Student: What is the target, and where does the binder sit?

Tutor: It is the rRNA maturation RNase YbeY from a Lentisphaerota bacterium, possibly just one domain. The site spans several strands, neighboring helices and a long loop. Every structure here is computed, so each effect on binding is a prediction rather than a measurement.

Student: The target sequence is MRNALRTGPANGNIGPAMRISVLNRQKCLRLQPDFLKKLSAFFASLPGLSGRLPPSLAIVLVDHRGMIRLQANARDEQDATDVLCFPYRRVPGEPPDEATADIIINVERAAAVAARSGTGAIREIALYLAHALDHLGGGRDSSPAGRRLMRSRELRWLRKACRAGLLQDRDRR

The starting binder, a 70-residue minibinder, is MTEEEKRAEARRAAERIIAVLEEEIGWVDEPRHREIIMRKYLILRAQGISIEEAIDIVLDAMLNSERYRN

Structure prediction before any mutation:
């Protein structure tokens, strides 16, 4: 018997689903309930990231004060960053399918940048997420060339998310 | 040792580990993170590694993870 519906995911490069939790610790901006989960899963399916990310991920949304509290050696409080990323190392004997990472997003920073630049805060948050995932996937920005390459592919990932209906196009209001 | 006793031991170890992580790197203590720490601890204990050594290994793994900032 032929079934018109496919079993499992529609795209052919979906492996086991990444387990994603979102922890909201800020009130600066209201996000759609599943926005970050859907966006992270979409980025994780892309050729540049597929198979390179930990199988589980916690995304923590903070304001400025929350970010300062989470930055180790925060002697430069006015330099609170926009995103932090912590891939946790495995212990001996630990299955690789239980590896995890945390991504900390400063939503207050995203809103402030968006207000100054006239871009959307949601797009700014998406860029912070893409940058964190790029690092988790092995991207390094220790050189100017490396930084430019990372930025270029991250912007391409955002454009793909727009075409998939997960983000608004930057040329639209 | 019973399964309940193993869990109670792991819970106490995780509390010690989380306390250090919160102080050193601003760790966010959530139930999911506690379960991950407890699992790492129990994996080591199942290999015969002592309580104190297992705590040290989990701490080392967590504290020495690479960090990326923008």
């Amino acid at each position: 018997m032929r079934n018109a519906l496919r079993t499992g995911p529609a795209n052919g490069n979906i492996g086991p689903a990444m387990r994603i939790s979102v922890l909201n610790r800020q009130k600066c901006l209201r996000l759609q309930p599943d926005f970050l989960k859907k966006l992270s899963a979409f980025f994780a399916s892309l050729p540049g990231l597929s198979g390179r990310l930990p199988p589980s991920l916690a995304i923590v949304l903070v304001d400025h004060r929350g970010m300062i509290r989470l930055q180790a050696n925060a002697r430069d409080e006015q330099d609170a960053t926009d995103v932090l990323c912590f891939p946790y190392r495995r212990v001996p004997g630990e299955p690789p399918d239980e590896a995890t990472a945390d991504i900390i997003i400063n939503v207050e920073r995203a809103a402030a940048v968006a207000a100054r630049s006239g871009t959307g805060a949601i797009r700014e948050i998406a860029l912070y997420l893409a940058h964190a995932l790029d690092h988790l996937g092995g991207g390094r920005d220790s050189s100017p060339a490396g930084r430019r390459l990372m930025r270029s592919r991250e912007l391409r990932w955002l454009r793909k998310a727009c075409r998939a209906g997960l983000l608004q196009d930057r040329d639209r209001r | 040792m019973t399964e309940e006793e193993k869990r109670a031991e792991a819970r106490r170890a995780a509390e010690r580990i989380i306390a250090v992580l919160e102080e050193e790197i601003g760790w966010v203590d959530e139930p999911r993170h506690r379960e991950i720490i407890m699992r790492k601890y129990l994996i080591l204990r199942a290999q015969g590694i002592s309580i104190e050594e297992a705590i040290d290994i989990v701490l080392d793994a967590m504290l020495n993870s690479e960090r990326y900032r923008n």

The first step combines p.Glu30Asp, p.Leu44Thr and p.Gln47Ala. Binder Glu30 contacts target Leu23 and Arg25, Leu44 rests on target Val91 and Pro92, and Gln47 hydrogen-bonds to that proline's backbone. Is binding predicted to strengthen or weaken?

Tutor: Neither; it stays about the same, and the changes are dropped. Asp30 loses the salt bridge to target Arg25, and Thr44 and Ala47 only graze the loop. Binder Ile43 and Ile49 gain contacts there, perhaps compensating.

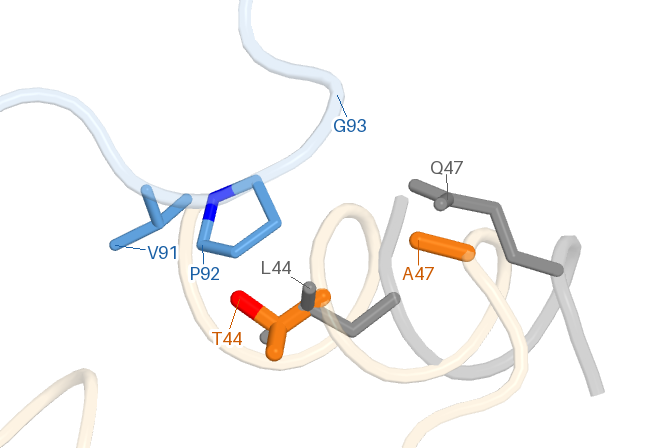
Changes p.Leu44Thr and p.Gln47Ala beside target Val91, Pro92 and Gly93, with old side chains gray, new ones orange and target residues blue. Throughout, dashed lines are the polar contacts of just the one model drawn; the text counts only contacts that most of the models share.

Student: Binder loop residue Gly26 hardly reaches target Arg69 and Leu70. Does binding survive p.Gly26Glu intact?

Tutor: Yes, and it is predicted to improve, making this the best design so far. Glu26 only brushes target Arg25 and Arg69, so direct contact explains little, though an acid may suit these positive neighbors.

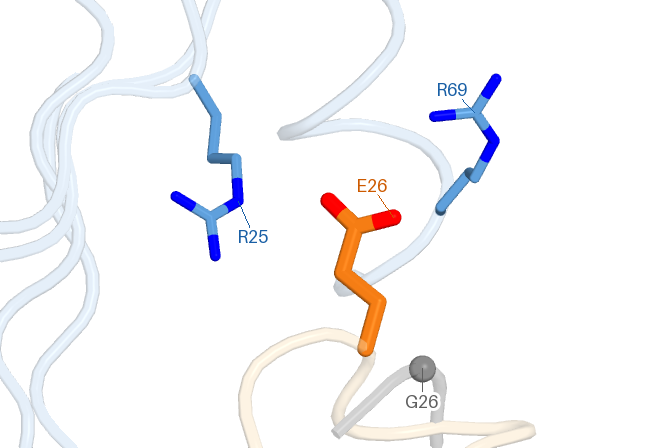
Change p.Gly26Glu near target Arg25 and Arg69, with the old binder overlaid on the new pose.

Student: Binder Trp27 lies against target Leu23, Val60, Leu70 and Ile104 and hydrogen-bonds to Asp102; binder Arg69 touches target Leu84. With p.Trp27Met and p.Arg69Gln as the only differences, would binding stay the same?

Tutor: No, predicted binding falls sharply. Gln69 keeps its contact, but Met27 leaves the hydrophobic patch and merely skims target Phe86 and Tyr88. Losing the broad ring and its hydrogen bond is the likelier cause.

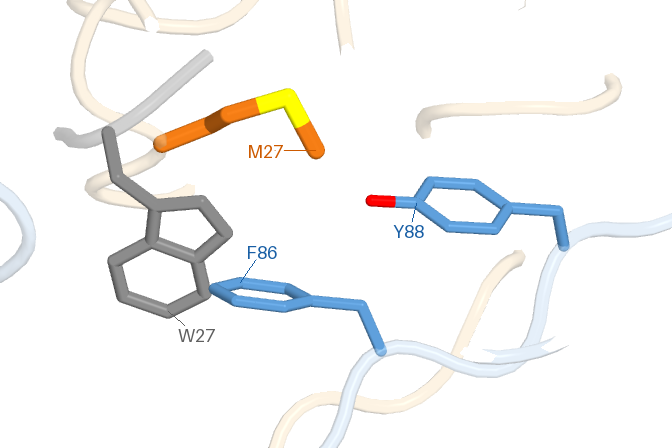
Change p.Trp27Met near target Phe86 and Tyr88, with the old binder overlaid on the new pose.

Student: Tell me what p.Trp27Met does to affinity alongside p.Val28Pro. Binder Val28 has no lasting target contact.

Tutor: The pair greatly lowers predicted affinity. Pro28 reaches target Leu23, but Met27 sits against target Tyr88, and binder Glu30 loses its contacts. Both Met27 variants vacate the same patch, which points toward the missing tryptophan.

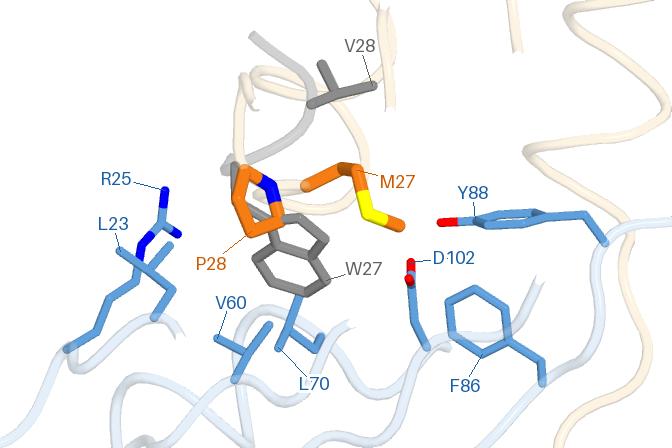
Changes p.Trp27Met and p.Val28Pro amid target Leu23, Val60, Leu70, Tyr88 and Asp102.

Student: Binder Arg39, in helix 2, forms a salt bridge with target Glu98, and Asp60, in helix 3, with target Arg89. True or false: with p.Arg39Tyr and p.Asp60Glu, the binder no longer binds as well as the best design so far.

Tutor: True, it is predicted to bind far less well. Neutral Tyr39 still touches target Glu98, while Glu60 finds no stable partner. Two salt bridges vanish together, and either could matter.

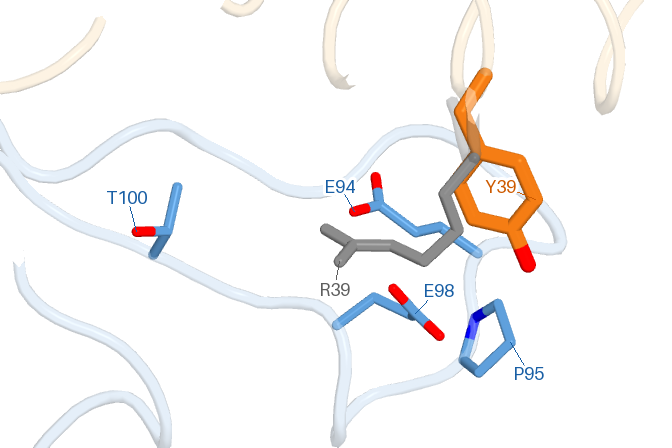
Change p.Arg39Tyr beside target Glu94, Pro95, Glu98 and Thr100.

Student: Would p.Arg39Asn alone, replacing that partner of target Glu98, leave it binding any differently?

Tutor: Yes, more weakly in the model. Short, uncharged Asn39 scarcely reaches target Glu98, and binder Trp27 loses much of its packing. Arginine's reach and charge probably help hold the pose.

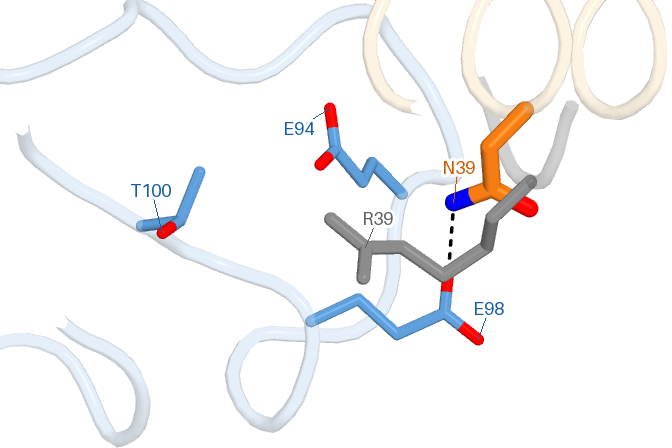
Change p.Arg39Asn near target Glu94, Glu98 and Thr100.

Student: Binder Ile36, in helix 2, touches target Thr100, and binder Arg69 meets target Leu84. Do p.Ile36Met and p.Arg69Gln strengthen or weaken binding?

Tutor: They are predicted to strengthen it, and both carry forward. Met36 spans target Tyr88 and Thr100, binder His33 also gains Tyr88, and Gln69 makes only glancing contacts. Flexible methionine may fill the space better, though neither change is isolated.

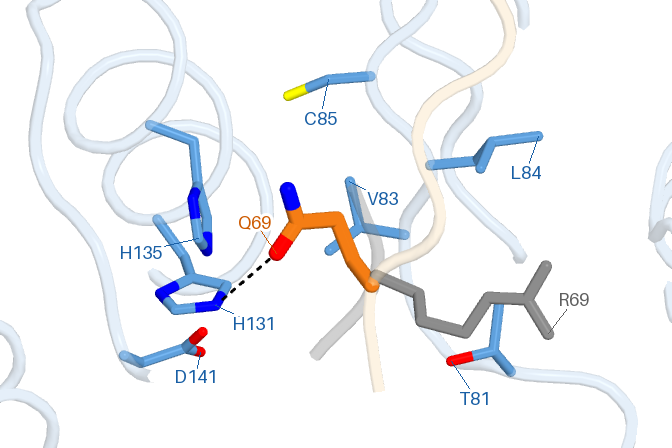
Change p.Arg69Gln near target Thr81, Val83 and Leu84.

Student: In helix 2, binder Lys40 hydrogen-bonds to the target's Arg89 backbone, lies along Val91 and forms a salt bridge with Glu94. Binder Ile43 covers target Gly93 and Glu94. Does binding survive p.Lys40Glu and p.Ile43His intact?

Tutor: No, predicted binding is much weaker, with no reliable pose to inspect. An acid facing target Glu94 would plausibly be repelled, but His43 may contribute too.

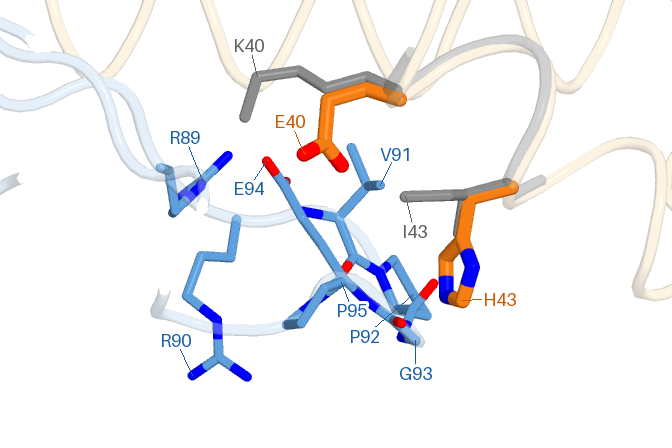
Changes p.Lys40Glu and p.Ile43His overlaid on the earlier design's pose, beside target Arg89 through Pro95.

Student: Binder Glu30 engages target Leu23 and Arg25, while Met62, in helix 3, leans on target Tyr88. With only p.Glu30Gly and p.Met62Leu, would binding remain the same?

Tutor: No, it is expected to decrease. Leu62 retains its contact, but Gly30 loses the salt bridge, and binder Trp27 sheds packing. Since Asp30 lost that bridge without apparent cost, glycine may also loosen the loop.

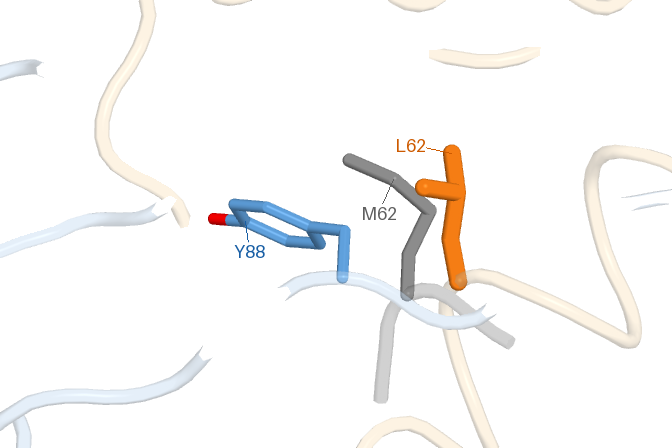
Change p.Met62Leu beside target Tyr88.

Student: Binder Glu26 now forms a salt bridge with target Arg25, and His33 touches target Tyr88 and hydrogen-bonds to Asp102. Tell me what p.Glu26Ser and p.His33Arg do to affinity.

Tutor: They lower predicted affinity steeply. Arg33 gains a salt bridge with target Asp102, but Ser26 loses its own, and binder Trp27 slips from target Leu23, Val60 and Leu70. Either change could be unsettling the tryptophan.

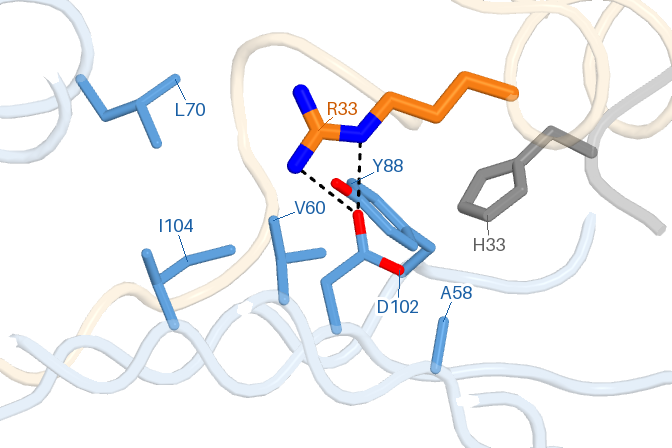
Change p.His33Arg among target Val60, Leu70, Tyr88 and Asp102.

Student: Binder Met36 bridges target Tyr88 and Thr100. True or false: p.Met36Phe binds less well than the best design so far.

Tutor: True, by a wide predicted margin. Phe36 touches the same residues, while binder His33 loses target Tyr88. The contacts explain little; a rigid ring may crowd this spot.

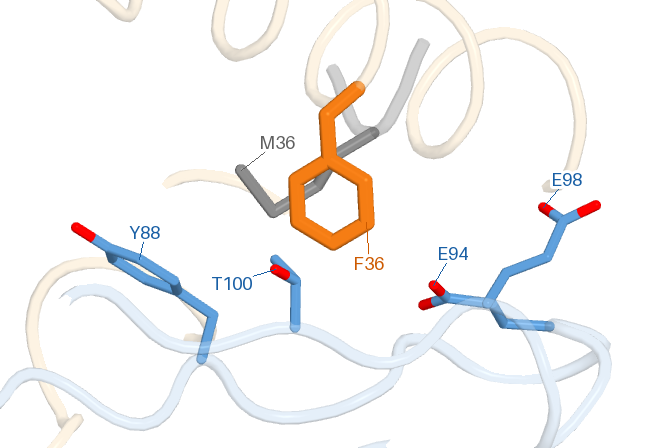
Change p.Met36Phe beside target Tyr88 and Thr100.

Student: Binder Ile25 grazes target Phe86 and Tyr88, while Arg39 and Asp60 pair with target Glu98 and Arg89. Would p.Ile25Met, p.Arg39Lys and p.Asp60Glu alter binding?

Tutor: Yes, modelled binding is far weaker. Lys39 keeps the salt bridge but not the packing, Glu60 again lacks a partner, and Met25 drifts toward target Arg69 and Leu70. Keeping the charges is apparently insufficient, though no single cause stands out.

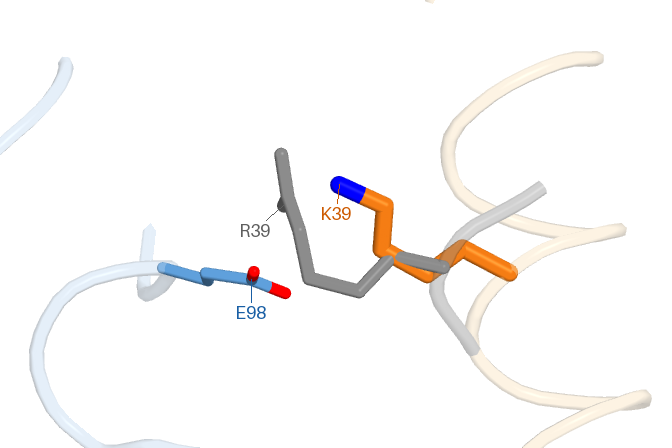
Change p.Arg39Lys beside target Glu98.

Student: Binder Arg39 and Lys40 pair with target Glu98 and Glu94. Do p.Arg39Lys and p.Lys40Tyr strengthen or weaken binding?

Tutor: They are predicted to weaken it greatly, leaving the pose uncertain. Tyrosine cannot supply lysine's charge, which may matter, but Lys39 could share the blame.

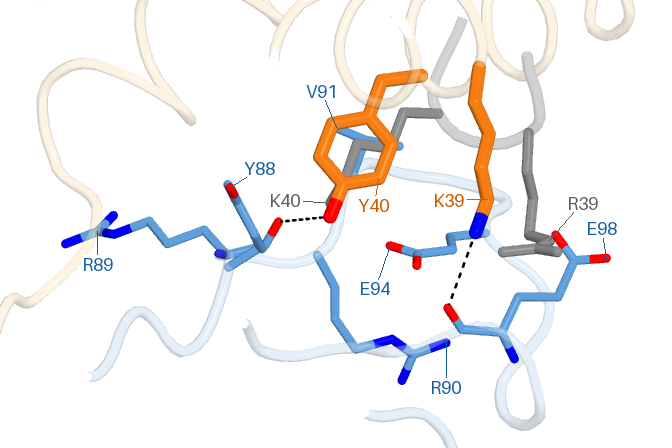
Changes p.Arg39Lys and p.Lys40Tyr near target Arg89, Val91, Glu94 and Glu98.

Student: Binder Met36 contacts target Tyr88 and Thr100, and Asp60 pairs with target Arg89. Binder Ser65 touches target Phe86 and Tyr88 and hydrogen-bonds to the Arg89 backbone. Does binding survive p.Met36Trp, p.Asp60Trp and p.Ser65Glu?

Tutor: No, it weakens drastically in the prediction, and no trustworthy pose emerges. All three side chains grow, so crowding is plausible, as with Phe36.

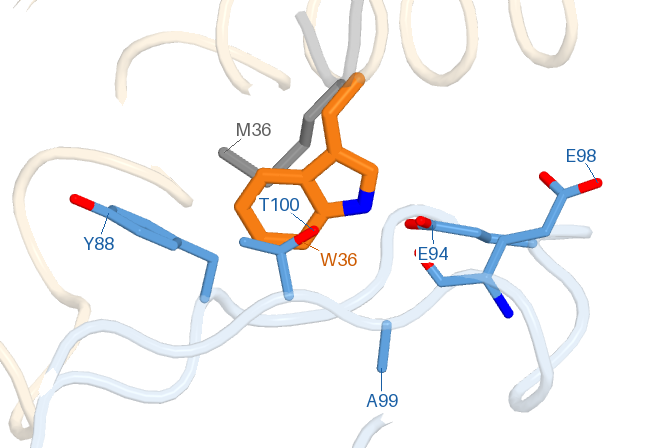
Change p.Met36Trp overlaid on the earlier design's pose, near target Tyr88 and Thr100.

Student: Binder Arg32 touches target Arg19 and hydrogen-bonds to Ser21 and Ser56. In the binder's tail, Glu66 brushes target Cys85 and Phe86, and Tyr68 brushes target Leu84. With p.Arg32Pro, p.Glu66Pro and p.Tyr68Ile, would binding remain the same?

Tutor: No, predicted binding increases, and all three join the best design so far. Pro66 and Ile68 settle on target Pro87, and Ile68 makes a backbone hydrogen bond with target Cys85, as Tyr68 did at the start. Pro32 makes little contact, and binder Asp60 loses its salt bridge. A stiffer, better seated tail may outweigh those losses, but the credit cannot be divided.

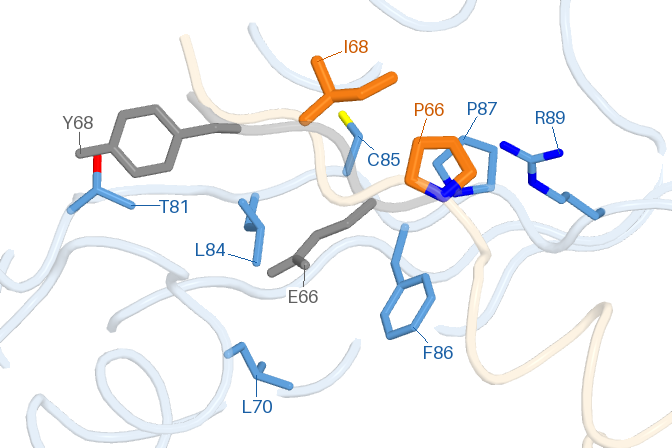
Changes p.Glu66Pro and p.Tyr68Ile along target Leu84, Cys85, Phe86 and Pro87.

Student: Binder Glu26 pairs with target Arg25, Gln47 bonds to the target's Pro92 backbone, and Ile68 holds target Cys85 and Pro87. Tell me what p.Glu26His, p.Gln47Asp and p.Ile68Arg do to affinity.

Tutor: They lower it in the model. His26 gains contacts but gives up the salt bridge, and Asp47 loses hold. Arg68 keeps the backbone bond but leaves target Pro87 and approaches target Arg140, where like charges may repel.

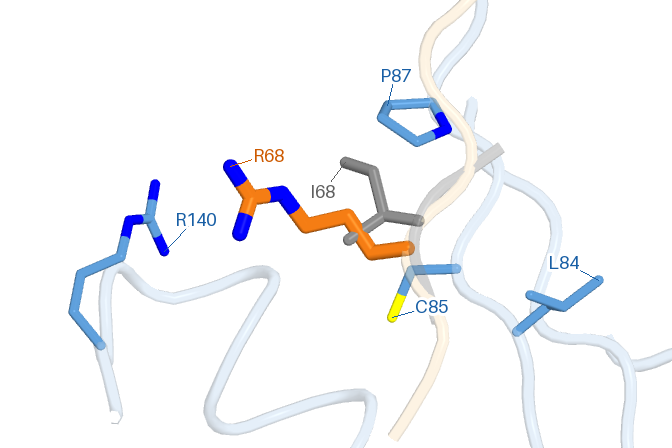
Change p.Ile68Arg near target Cys85, Pro87 and Arg140.

Student: Binder Lys40 still engages target Arg89, Val91 and Glu94. True or false: p.Lys40Ile binds less well than the best design so far.

Tutor: True, predicted binding drops heavily. Ile40 still lies against target Val91 and Glu94 but makes neither the hydrogen bond nor the salt bridge. This isolated change suggests the charged amine matters, consistent with Glu40 and Tyr40.

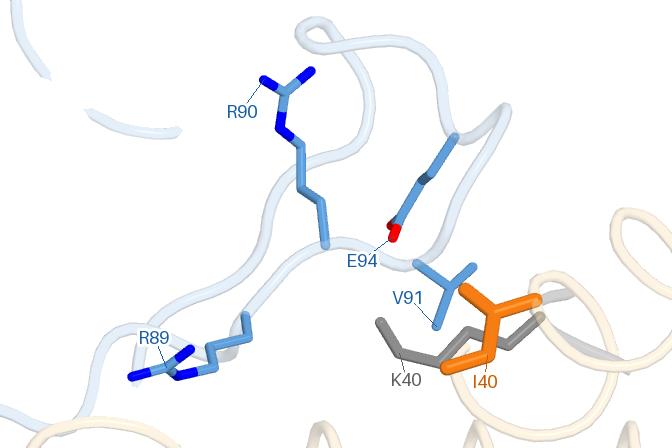
Change p.Lys40Ile beside target Arg89, Val91 and Glu94.

Student: Binder Glu26 and Glu30 both pair with target Arg25, and Glu30 also touches target Leu23. Would p.Glu26Gly and p.Glu30Asp leave it binding any differently?

Tutor: Yes, much more weakly, by prediction. Asp30 keeps both contacts, but Gly26 loses its salt bridge, and binder Trp27 loses target Leu23, Val60 and Asp102. Undoing the earlier gain at position 26 is the likelier cause.

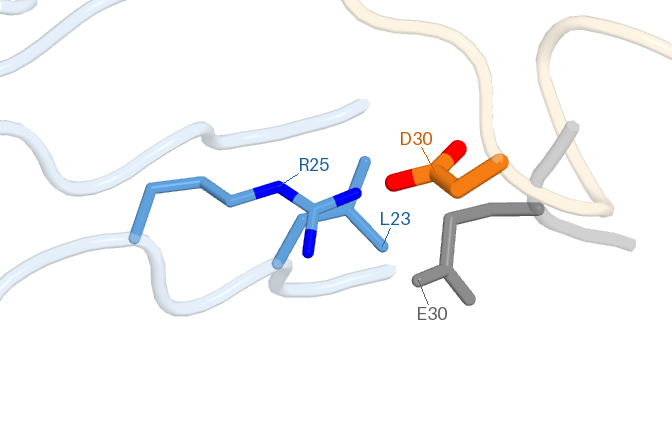
Change p.Glu30Asp beside target Leu23 and Arg25.

Student: Which design is best overall?

Tutor: The one carrying p.Gly26Glu, p.Arg32Pro, p.Ile36Met, p.Glu66Pro, p.Tyr68Ile and p.Arg69Gln. It is predicted to bind far better than the start, with a confidently modelled interface. Its sequence is MTEEEKRAEARRAAERIIAVLEEEIEWVDEPPHREMIMRKYLILRAQGISIEEAIDIVLDAMLNSPRIQN

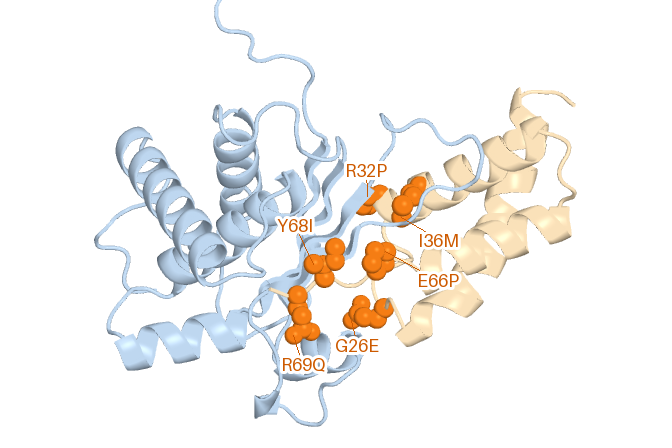
The final complex, with the target pale blue, the binder pale orange and side chains that differ from the start as orange spheres.

Student: What does this target want from a binder?

Tutor: The predictions favor tryptophan at binder position 27, covering target Leu23, Val60, Leu70 and Ile104 and bonding to Asp102, which His33 also engages. They favor acids at binder 26 and 30 facing target Arg25, and Arg39 and Lys40 facing target Glu98 and Glu94. Flexible methionine suits binder 36, and nonpolar Pro66 and Ile68 suit a tail lying along target Cys85 and Pro87.

They argue against rings at binder 36, replacing Arg39 or Lys40, and changes that dislodge Trp27. More tentatively, since those changes came in groups, they disfavor enlarging binder Ser65 or placing positive charge near target Arg140.